Q: What is the target?

A: It is a DUF7793 domain-containing protein from a Flavobacteriales bacterium, possibly just one domain of it.

Q: Here is its sequence: MAPGETIEVRLAVLQLRADGIVEIRFKPGLTTDVAGVQEVVTARRRICGSGPRRVMVVLAPDVDFELGTTTTDTAPMVADRTVAEATVATTALNEKLARMYYDYIRHPFPTSVHTSEAEAVAWLLQQT

And the starting design, a 94-residue minibinder: GKPMTYEEALEALFEAFENGELQEAFRVGQEVLNAFIRENPEDDPKEVKELIVAIMDLLSHLNVENIKKVKEGALKGMSLEEIVELAEKLLAEQ

Folding the sequences together gives this model.
């Protein structure tokens, strides 16, 4: 995939950034569900290509993050395509949910939660 | 399938934490939220979700003995706020 290239799915827009970070930006006002998350994972595998990528997941402030969507263990499906993953959550509830998710669902790559995109990018660029 | 009652979902939630099944706990946590809102339509769904998430976060840090103590109180009809308070107390003593 070329830098700047995007893939749009129901829940999110994925973009390969010029810095090599794969950005997964969840759309505002949607309720996340298992089928939608699986669609995002498929698109993530495509946009990462053969090489592992640093991945930034950006949650819209008003996204209704269904608790049940975290039961889908997607980490094995993306582990060979992921250097590290950071989640950007700008509401207290979504930040707490993201931290709980990473604390209790084992990931075979580094993960982190941030409240700003700039901090997430800085953290991701330090990952090897 | 038939929807779970709040009491049924709450019991399943505590059992998931007792067993260390954190992925199942998230799934059942959604059932607790849905059932509570269905049975308590006057409550603010955002506030209810925040309380249920707080309960789940606290339960994930409690040992099994304390999870069982919170479960016993919760199933005897504690409010969500009272469940949070009991879990916080037990965590501080742990």
């Amino acid at each position: 995939m070329a830098p700047g290239e995007t893939i749009e799915v129901r829940l999110a827009v994925l973009q390969l950034r010029a810095d090599g970070i794969v950005e997964i930006r969840f759309k505002p006002g949607l309720t996340t569900d298992v089928a939608g998350v699986q669609e995002v994972v498929t698109a993530r595998r495509r946009i990462c290509g053969s090489g592992p990528r640093r991945v930034m997941v950006v949650l819209a402030p008003d996204v209704d993050f269904e608790l049940g969507t975290t039961t889908t263990d997607t980490a094995p499906m993306v582990a060979d395509r992921t250097v590290a993953e950071a989640t950007v959550a700008t509401t207290a509830l979504n930040e707490k949910l993201a931290r709980m998710y990473y604390d209790y669902i084992r990931h075979p790559f580094p993960t982190s939660v941030h409240t700003s995109e700039a901090e997430a990018v800085a953290w991701l660029l330090q990952q090897t | 399938g038939k929807p779970m009652t709040y009491e049924e979902a709450l019991e399943a939630l505590f059992e998931a934490f007792e067993n260390g099944e954190l992925q199942e706990a998230f799934r059942v946590g959604q059932e607790v939220l849905n059932a509570f809102i269905r049975e308590n339509p006057e409550d603010d769904p955002k506030e209810v979700k925040e309380l249920i998430v707080a309960i789940m976060d606290l339960l994930s840090h409690l040992n099994v003995e304390n999870i069982k103590k919170v479960k016993e109180g919760a199933l005897k009809g504690m409010s969500l706020e009272e469940i949070v308070e009991l879990a916080e107390k037990l965590l501080a003593e742990q």

Where is the site?

A: It is largely helical, with target Phe65, Leu93, Leu97, Met100, Tyr101 and Tyr104 offering nonpolar surface alongside charged Asp64, Glu66 and Lys96. Residues named here up to 60 are the binder's, and higher ones are the target's. Every structure and outcome is computed, with no affinity measured.

Q: What happens with Phe26Arg, Lys49Asp, Val53Trp and Met56Ile?

A: Phe26, on helix 2, touches target Leu67, Thr70, Met100 and Tyr101. On helix 3, Lys49 pairs with Asp64, Val53 meets Leu93, Lys96, Leu97 and Met100, and Met56 touches Met100. Computed binding goes down sharply, with no reliable pose. Charge and bulk on a nonpolar patch, plus an acid facing Asp64, are plausible causes.

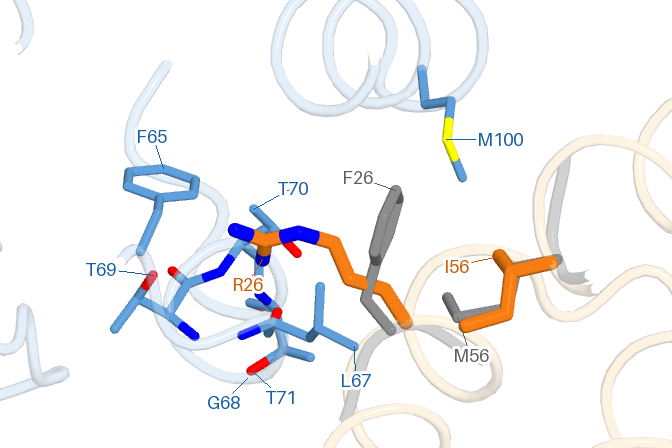
Phe26Arg and Met56Ile on the earlier pose near Leu67 and Met100, with old side chains gray, new ones orange and target residues blue. Only one of the repeated predictions is pictured each time, with dashes for its possible hydrogen bonds; the discussion ignores those that don't recur across predictions.

Q: And Leu22Gln, Phe26Leu, Lys49Arg and Asp57Glu?

A: Leu22 rests on target Tyr104 and Phe26 on Met100 and Tyr101, while Lys49 and Asp57 form salt bridges with Asp64 and Lys96. The modelled interface deteriorates badly, and placement becomes uncertain. Charges are preserved, so lost nonpolar packing or altered reach may be responsible.

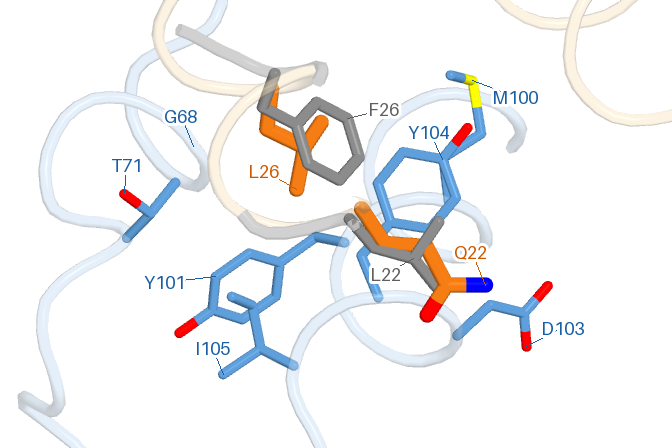
Phe26Leu and Leu22Gln near Met100, Tyr101 and Tyr104.

Q: How about Phe26Ile with Asp57Asn?

A: These replace the ring against target Tyr101 and the acid paired with Lys96. Predicted binding is greatly reduced, without a trustworthy pose. Isoleucine lacks the ring's breadth and asparagine the charge; either could matter.

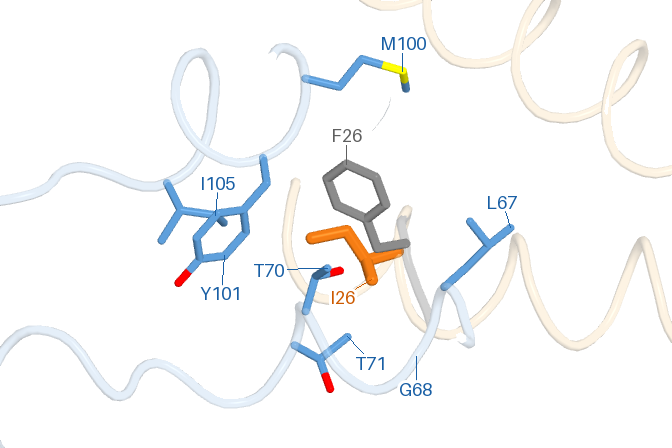
Phe26Ile on the earlier pose near Leu67, Met100 and Tyr101.

Q: What about Phe17Tyr and Arg27Lys?

A: Phe17, on helix 1, has no lasting target contact, and Arg27 only grazes Gly68 and Thr71. The modelled interface improves, making this the working design. Tyr17 packs against and hydrogen-bonds to Tyr104, Lys27 touches Thr71, and Met56 gains Leu67 and a backbone hydrogen bond to Tyr104. The added hydroxyl may help anchor Tyr104, though the mutations arrive together.

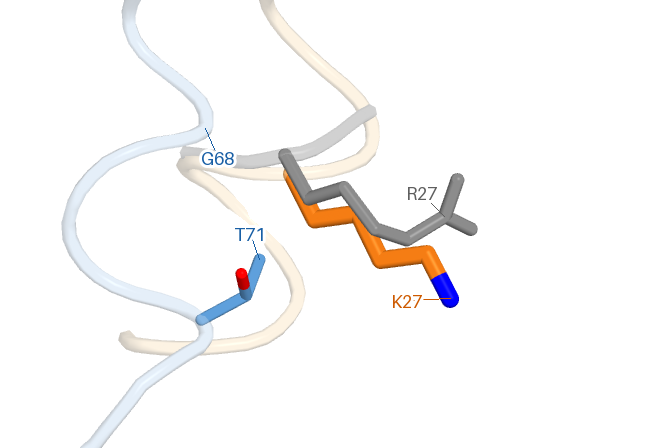
Arg27Lys beside Gly68 and Thr71.

Q: What do Tyr17Asn, Leu22Tyr, Phe26Glu and Ala54Leu do?

A: Tyr17, Leu22 and Phe26 all touch target Tyr104, while Ala54 brushes Lys96. This mutant is strongly disfavored by the calculation, which cannot place it with confidence. It probably dismantles the packing around Tyr104 and puts an acid against nonpolar surface.

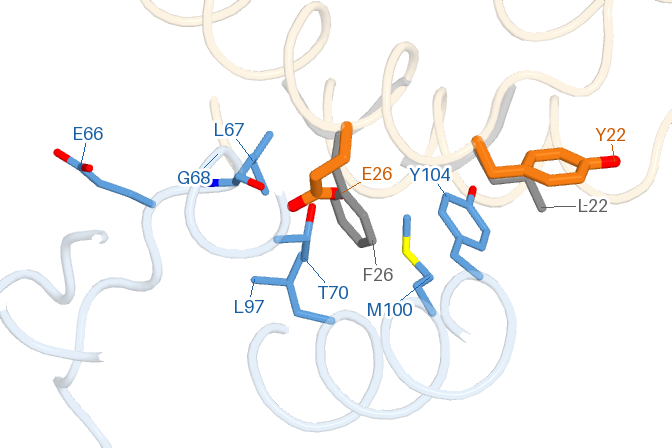
Phe26Glu and Leu22Tyr on the earlier pose near Met100 and Tyr104.

Q: And Phe26Met, Glu50Asp, Met56Leu and Asp57Glu?

A: Phe26, Met56 and Asp57 share target Met100, and Glu50 touches Leu93. The set is predicted to diminish binding severely, and no dependable pose emerges. Each swap keeps its general chemistry, suggesting that shape matters here.

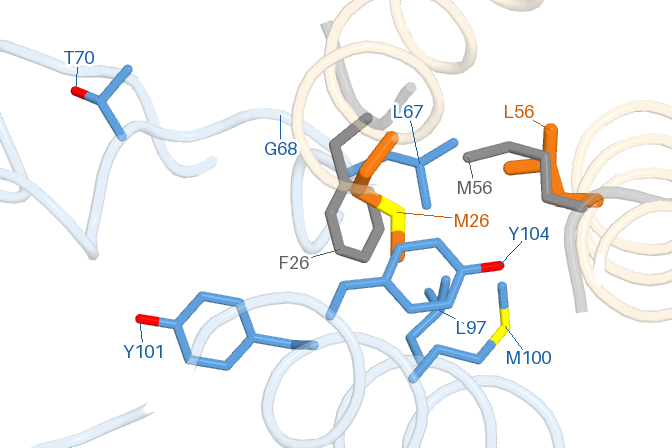
Phe26Met and Met56Leu near Leu67, Met100 and Tyr104.

Q: How does the mutant with Ala16Val, Gln30Lys, Asn34Ser and Asp43Glu fare?

A: Only Gln30 holds steady target contacts, packing on Glu66 and hydrogen-bonding to the Leu67 backbone. Computed binding goes up, and the working design takes all four. Lys30 lies against Phe65 and forms a salt bridge with Glu66; the other three still make no steady contact. The pose shifts: Ala25 reaches Tyr104, Phe26 trades Leu67 and Thr70 for Gly68, Lys49 hydrogen-bonds to the Val63 backbone, and Gln23 loosens from Ile105. The new charge pair is a likely contributor, but is not isolated.

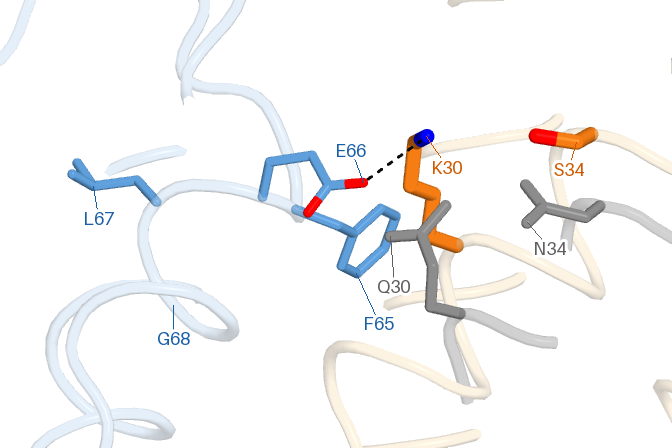
Gln30Lys and Asn34Ser near Phe65, Glu66 and Leu67.

Q: What about Tyr17Leu with Lys30Glu?

A: Tyr17 holds target Tyr104, and Lys30 pairs with Glu66. Predicted binding is reduced by a wide margin. Leu17 loses contact, Glu30 hydrogen-bonds to the Leu67 backbone, and the previous shift largely reverses. Both the missing tyrosine and repulsion from Glu66 could contribute.

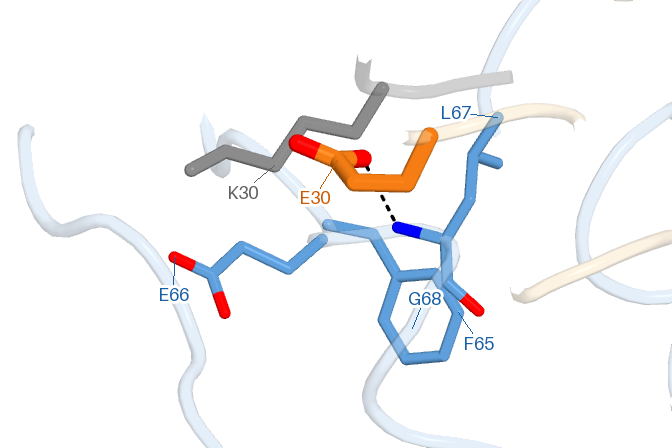
Lys30Glu near Phe65, Glu66 and Leu67.

Q: And Tyr17Met alone?

A: It replaces the ring and hydroxyl that engage target Tyr104. Computed binding goes down steeply. Met17 hardly reaches Tyr104, and Asp57 comes away from Met100. Since phenylalanine and leucine make no steady contact here either, the position seems to need tyrosine's reach and hydrogen bond.

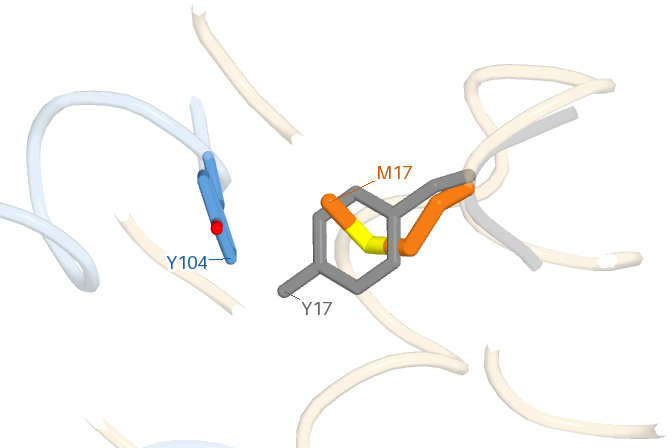
Tyr17Met beside Tyr104.

Q: What follows from Leu22Ile, Gln23Met, Lys27Leu and Lys30Ile?

A: Leu22 touches target Tyr104, Gln23 skims Thr72 and Ile105, Lys27 now meets Thr69, and Lys30 pairs with Glu66. The calculation heavily disfavors this mutant and leaves its position unresolved. Nonpolar replacements cannot keep the salt bridge, which may be part of the cost.

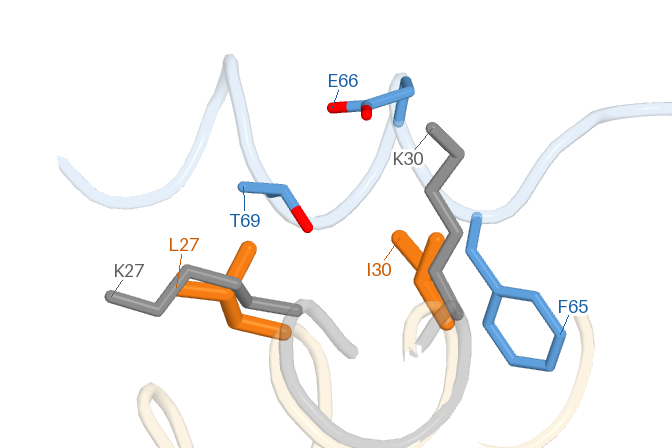
Lys30Ile and Lys27Leu on the earlier pose near Phe65, Glu66 and Thr69.

Q: How about Leu22Ile, Ala25Tyr, Phe26Tyr and Lys49Asp?

A: Leu22, Ala25 and Phe26 gather around target Tyr104, while Lys49 touches Val63, Phe65 and Leu93. The modelled interface deteriorates greatly. The binder sits differently: Ile22 grazes Met100, Tyr25 packs on it, Tyr26 moves to Val63, Phe65, Leu93 and Leu97, and Asp49 hydrogen-bonds to the Ala92 and Leu93 backbones. Added bulk may push helix 2 off Tyr104.

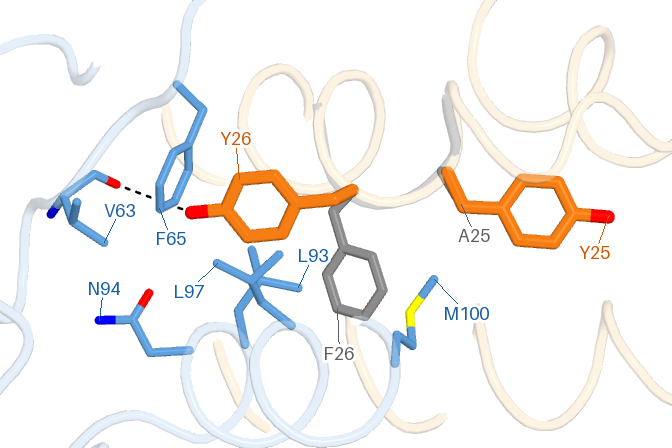
Phe26Tyr and Ala25Tyr near Phe65, Leu97 and Met100, with the old binder laid onto the new pose.

Q: And Phe26Lys, Lys27Arg, Lys49Ser and Asp57Ser?

A: Phe26 spans target Phe65, Gly68, Met100, Tyr101 and Tyr104; Lys27 meets Thr69, Lys49 Leu93, and Asp57 Lys96. Predicted binding is drastically reduced, with no credible placement. Lysine probably suits the nonpolar patch poorly, and Ser57 cannot form a salt bridge.

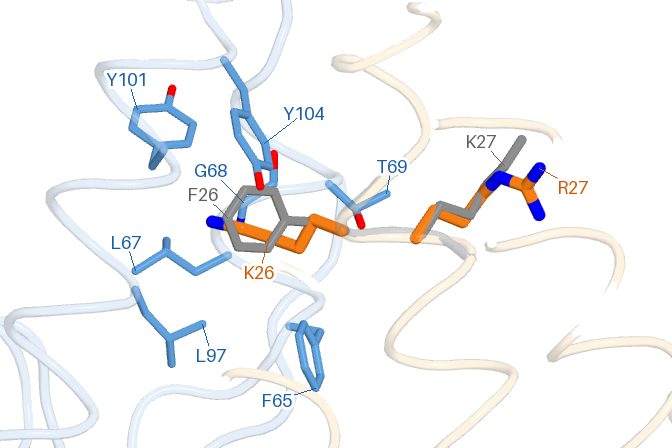
Phe26Lys and Lys27Arg on the earlier pose near Thr69, Tyr101 and Tyr104.

Q: What does Phe26Leu do by itself?

A: It replaces the ring stretching from target Phe65 to Tyr104. The mutation is predicted to diminish binding. Leu26 keeps Tyr101 and Tyr104 but loses Phe65, Gly68 and Met100, so it is apparently too small to bridge the site.

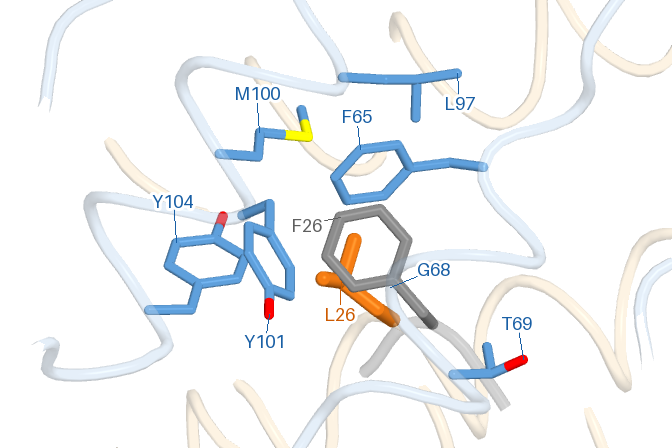
Phe26Leu among Phe65, Met100, Tyr101 and Tyr104.

Q: What about Ala25Arg, Gly29Val, Lys49Phe and Val53Leu?

A: Ala25 touches target Tyr104, Gly29 grazes Phe65, and Lys49 and Val53 both meet Phe65 and Leu93. Computed binding goes down a long way, and the pose is in doubt. Every replacement is bulkier, so crowding is plausible.

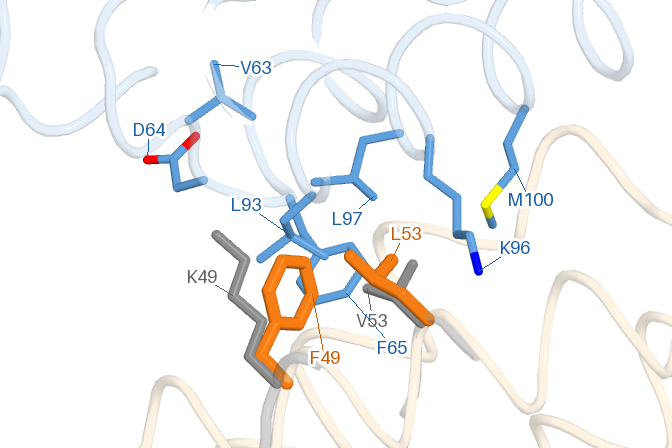
Val53Leu and Lys49Phe on the earlier pose near Phe65, Leu93 and Leu97.

Q: And Leu22Phe, Ala25Lys, Phe26Tyr and Asp57Gly?

A: The first three positions contact target Tyr104, and Asp57 pairs with Lys96. The combination is strongly disfavored by the calculation, with no convincing pose. Larger side chains may crowd Tyr104, while glycine removes the salt bridge and could loosen helix 3.

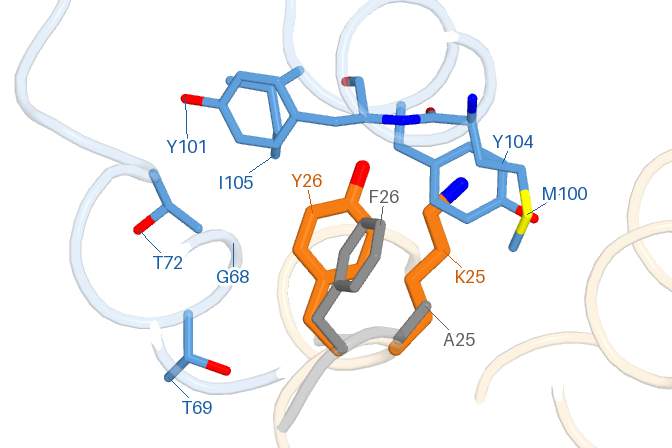
Phe26Tyr and Ala25Lys on the earlier pose near Met100, Tyr101 and Tyr104.

Q: How does Leu33Phe fare?

A: Leu33, on helix 2, packs against target Phe65. The mutation is predicted to boost binding and joins the working design. Phe33 keeps that partner, Phe26 gains Leu97, and Lys49 exchanges its Val63 hydrogen bond for a salt bridge with Asp64, while Glu50 leaves Leu93. The broader ring probably fits Phe65 more snugly.

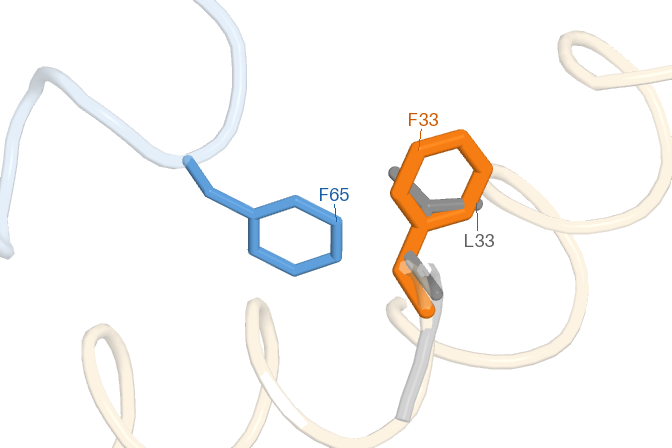
Leu33Phe beside Phe65.

Q: Which design is best overall?

A: That one, with a confidently modelled interface and predicted binding far above the start. It carries Ala16Val, Phe17Tyr, Arg27Lys, Gln30Lys, Leu33Phe, Asn34Ser and Asp43Glu: GKPMTYEEALEALFEVYENGELQEAFKVGKEVFSAFIRENPEEDPKEVKELIVAIMDLLSHLNVENIKKVKEGALKGMSLEEIVELAEKLLAEQ

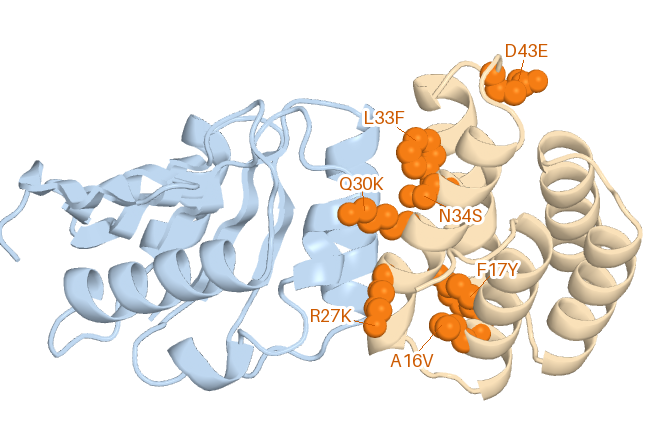
The final complex, with the target pale blue, the binder pale orange and side chains that differ from the start as orange spheres.

Q: What does this target want from a binder?

A: The predictions favor aromatic side chains at three binder positions, each supported by a single mutation: Tyr17 hydrogen-bonding to target Tyr104, Phe26 spanning the nonpolar center, and Phe33 against Phe65. Leu22, Ala25 and Ser60 complete the packing around Tyr104, while nonpolar Ile52, Val53 and Met56 together cover Phe65, Leu93, Leu97 and Met100.

Around these, the favored design matches charges: Lys30 with target Glu66, Lys49 with Asp64, and Asp57 with Lys96. The predictions argue against replacing Tyr17 or Phe26. Less certainly, since these changes come only in combinations, they argue against acids at 30 or 49, losing the charge at 57, and extra bulk at 25, 29 or 53.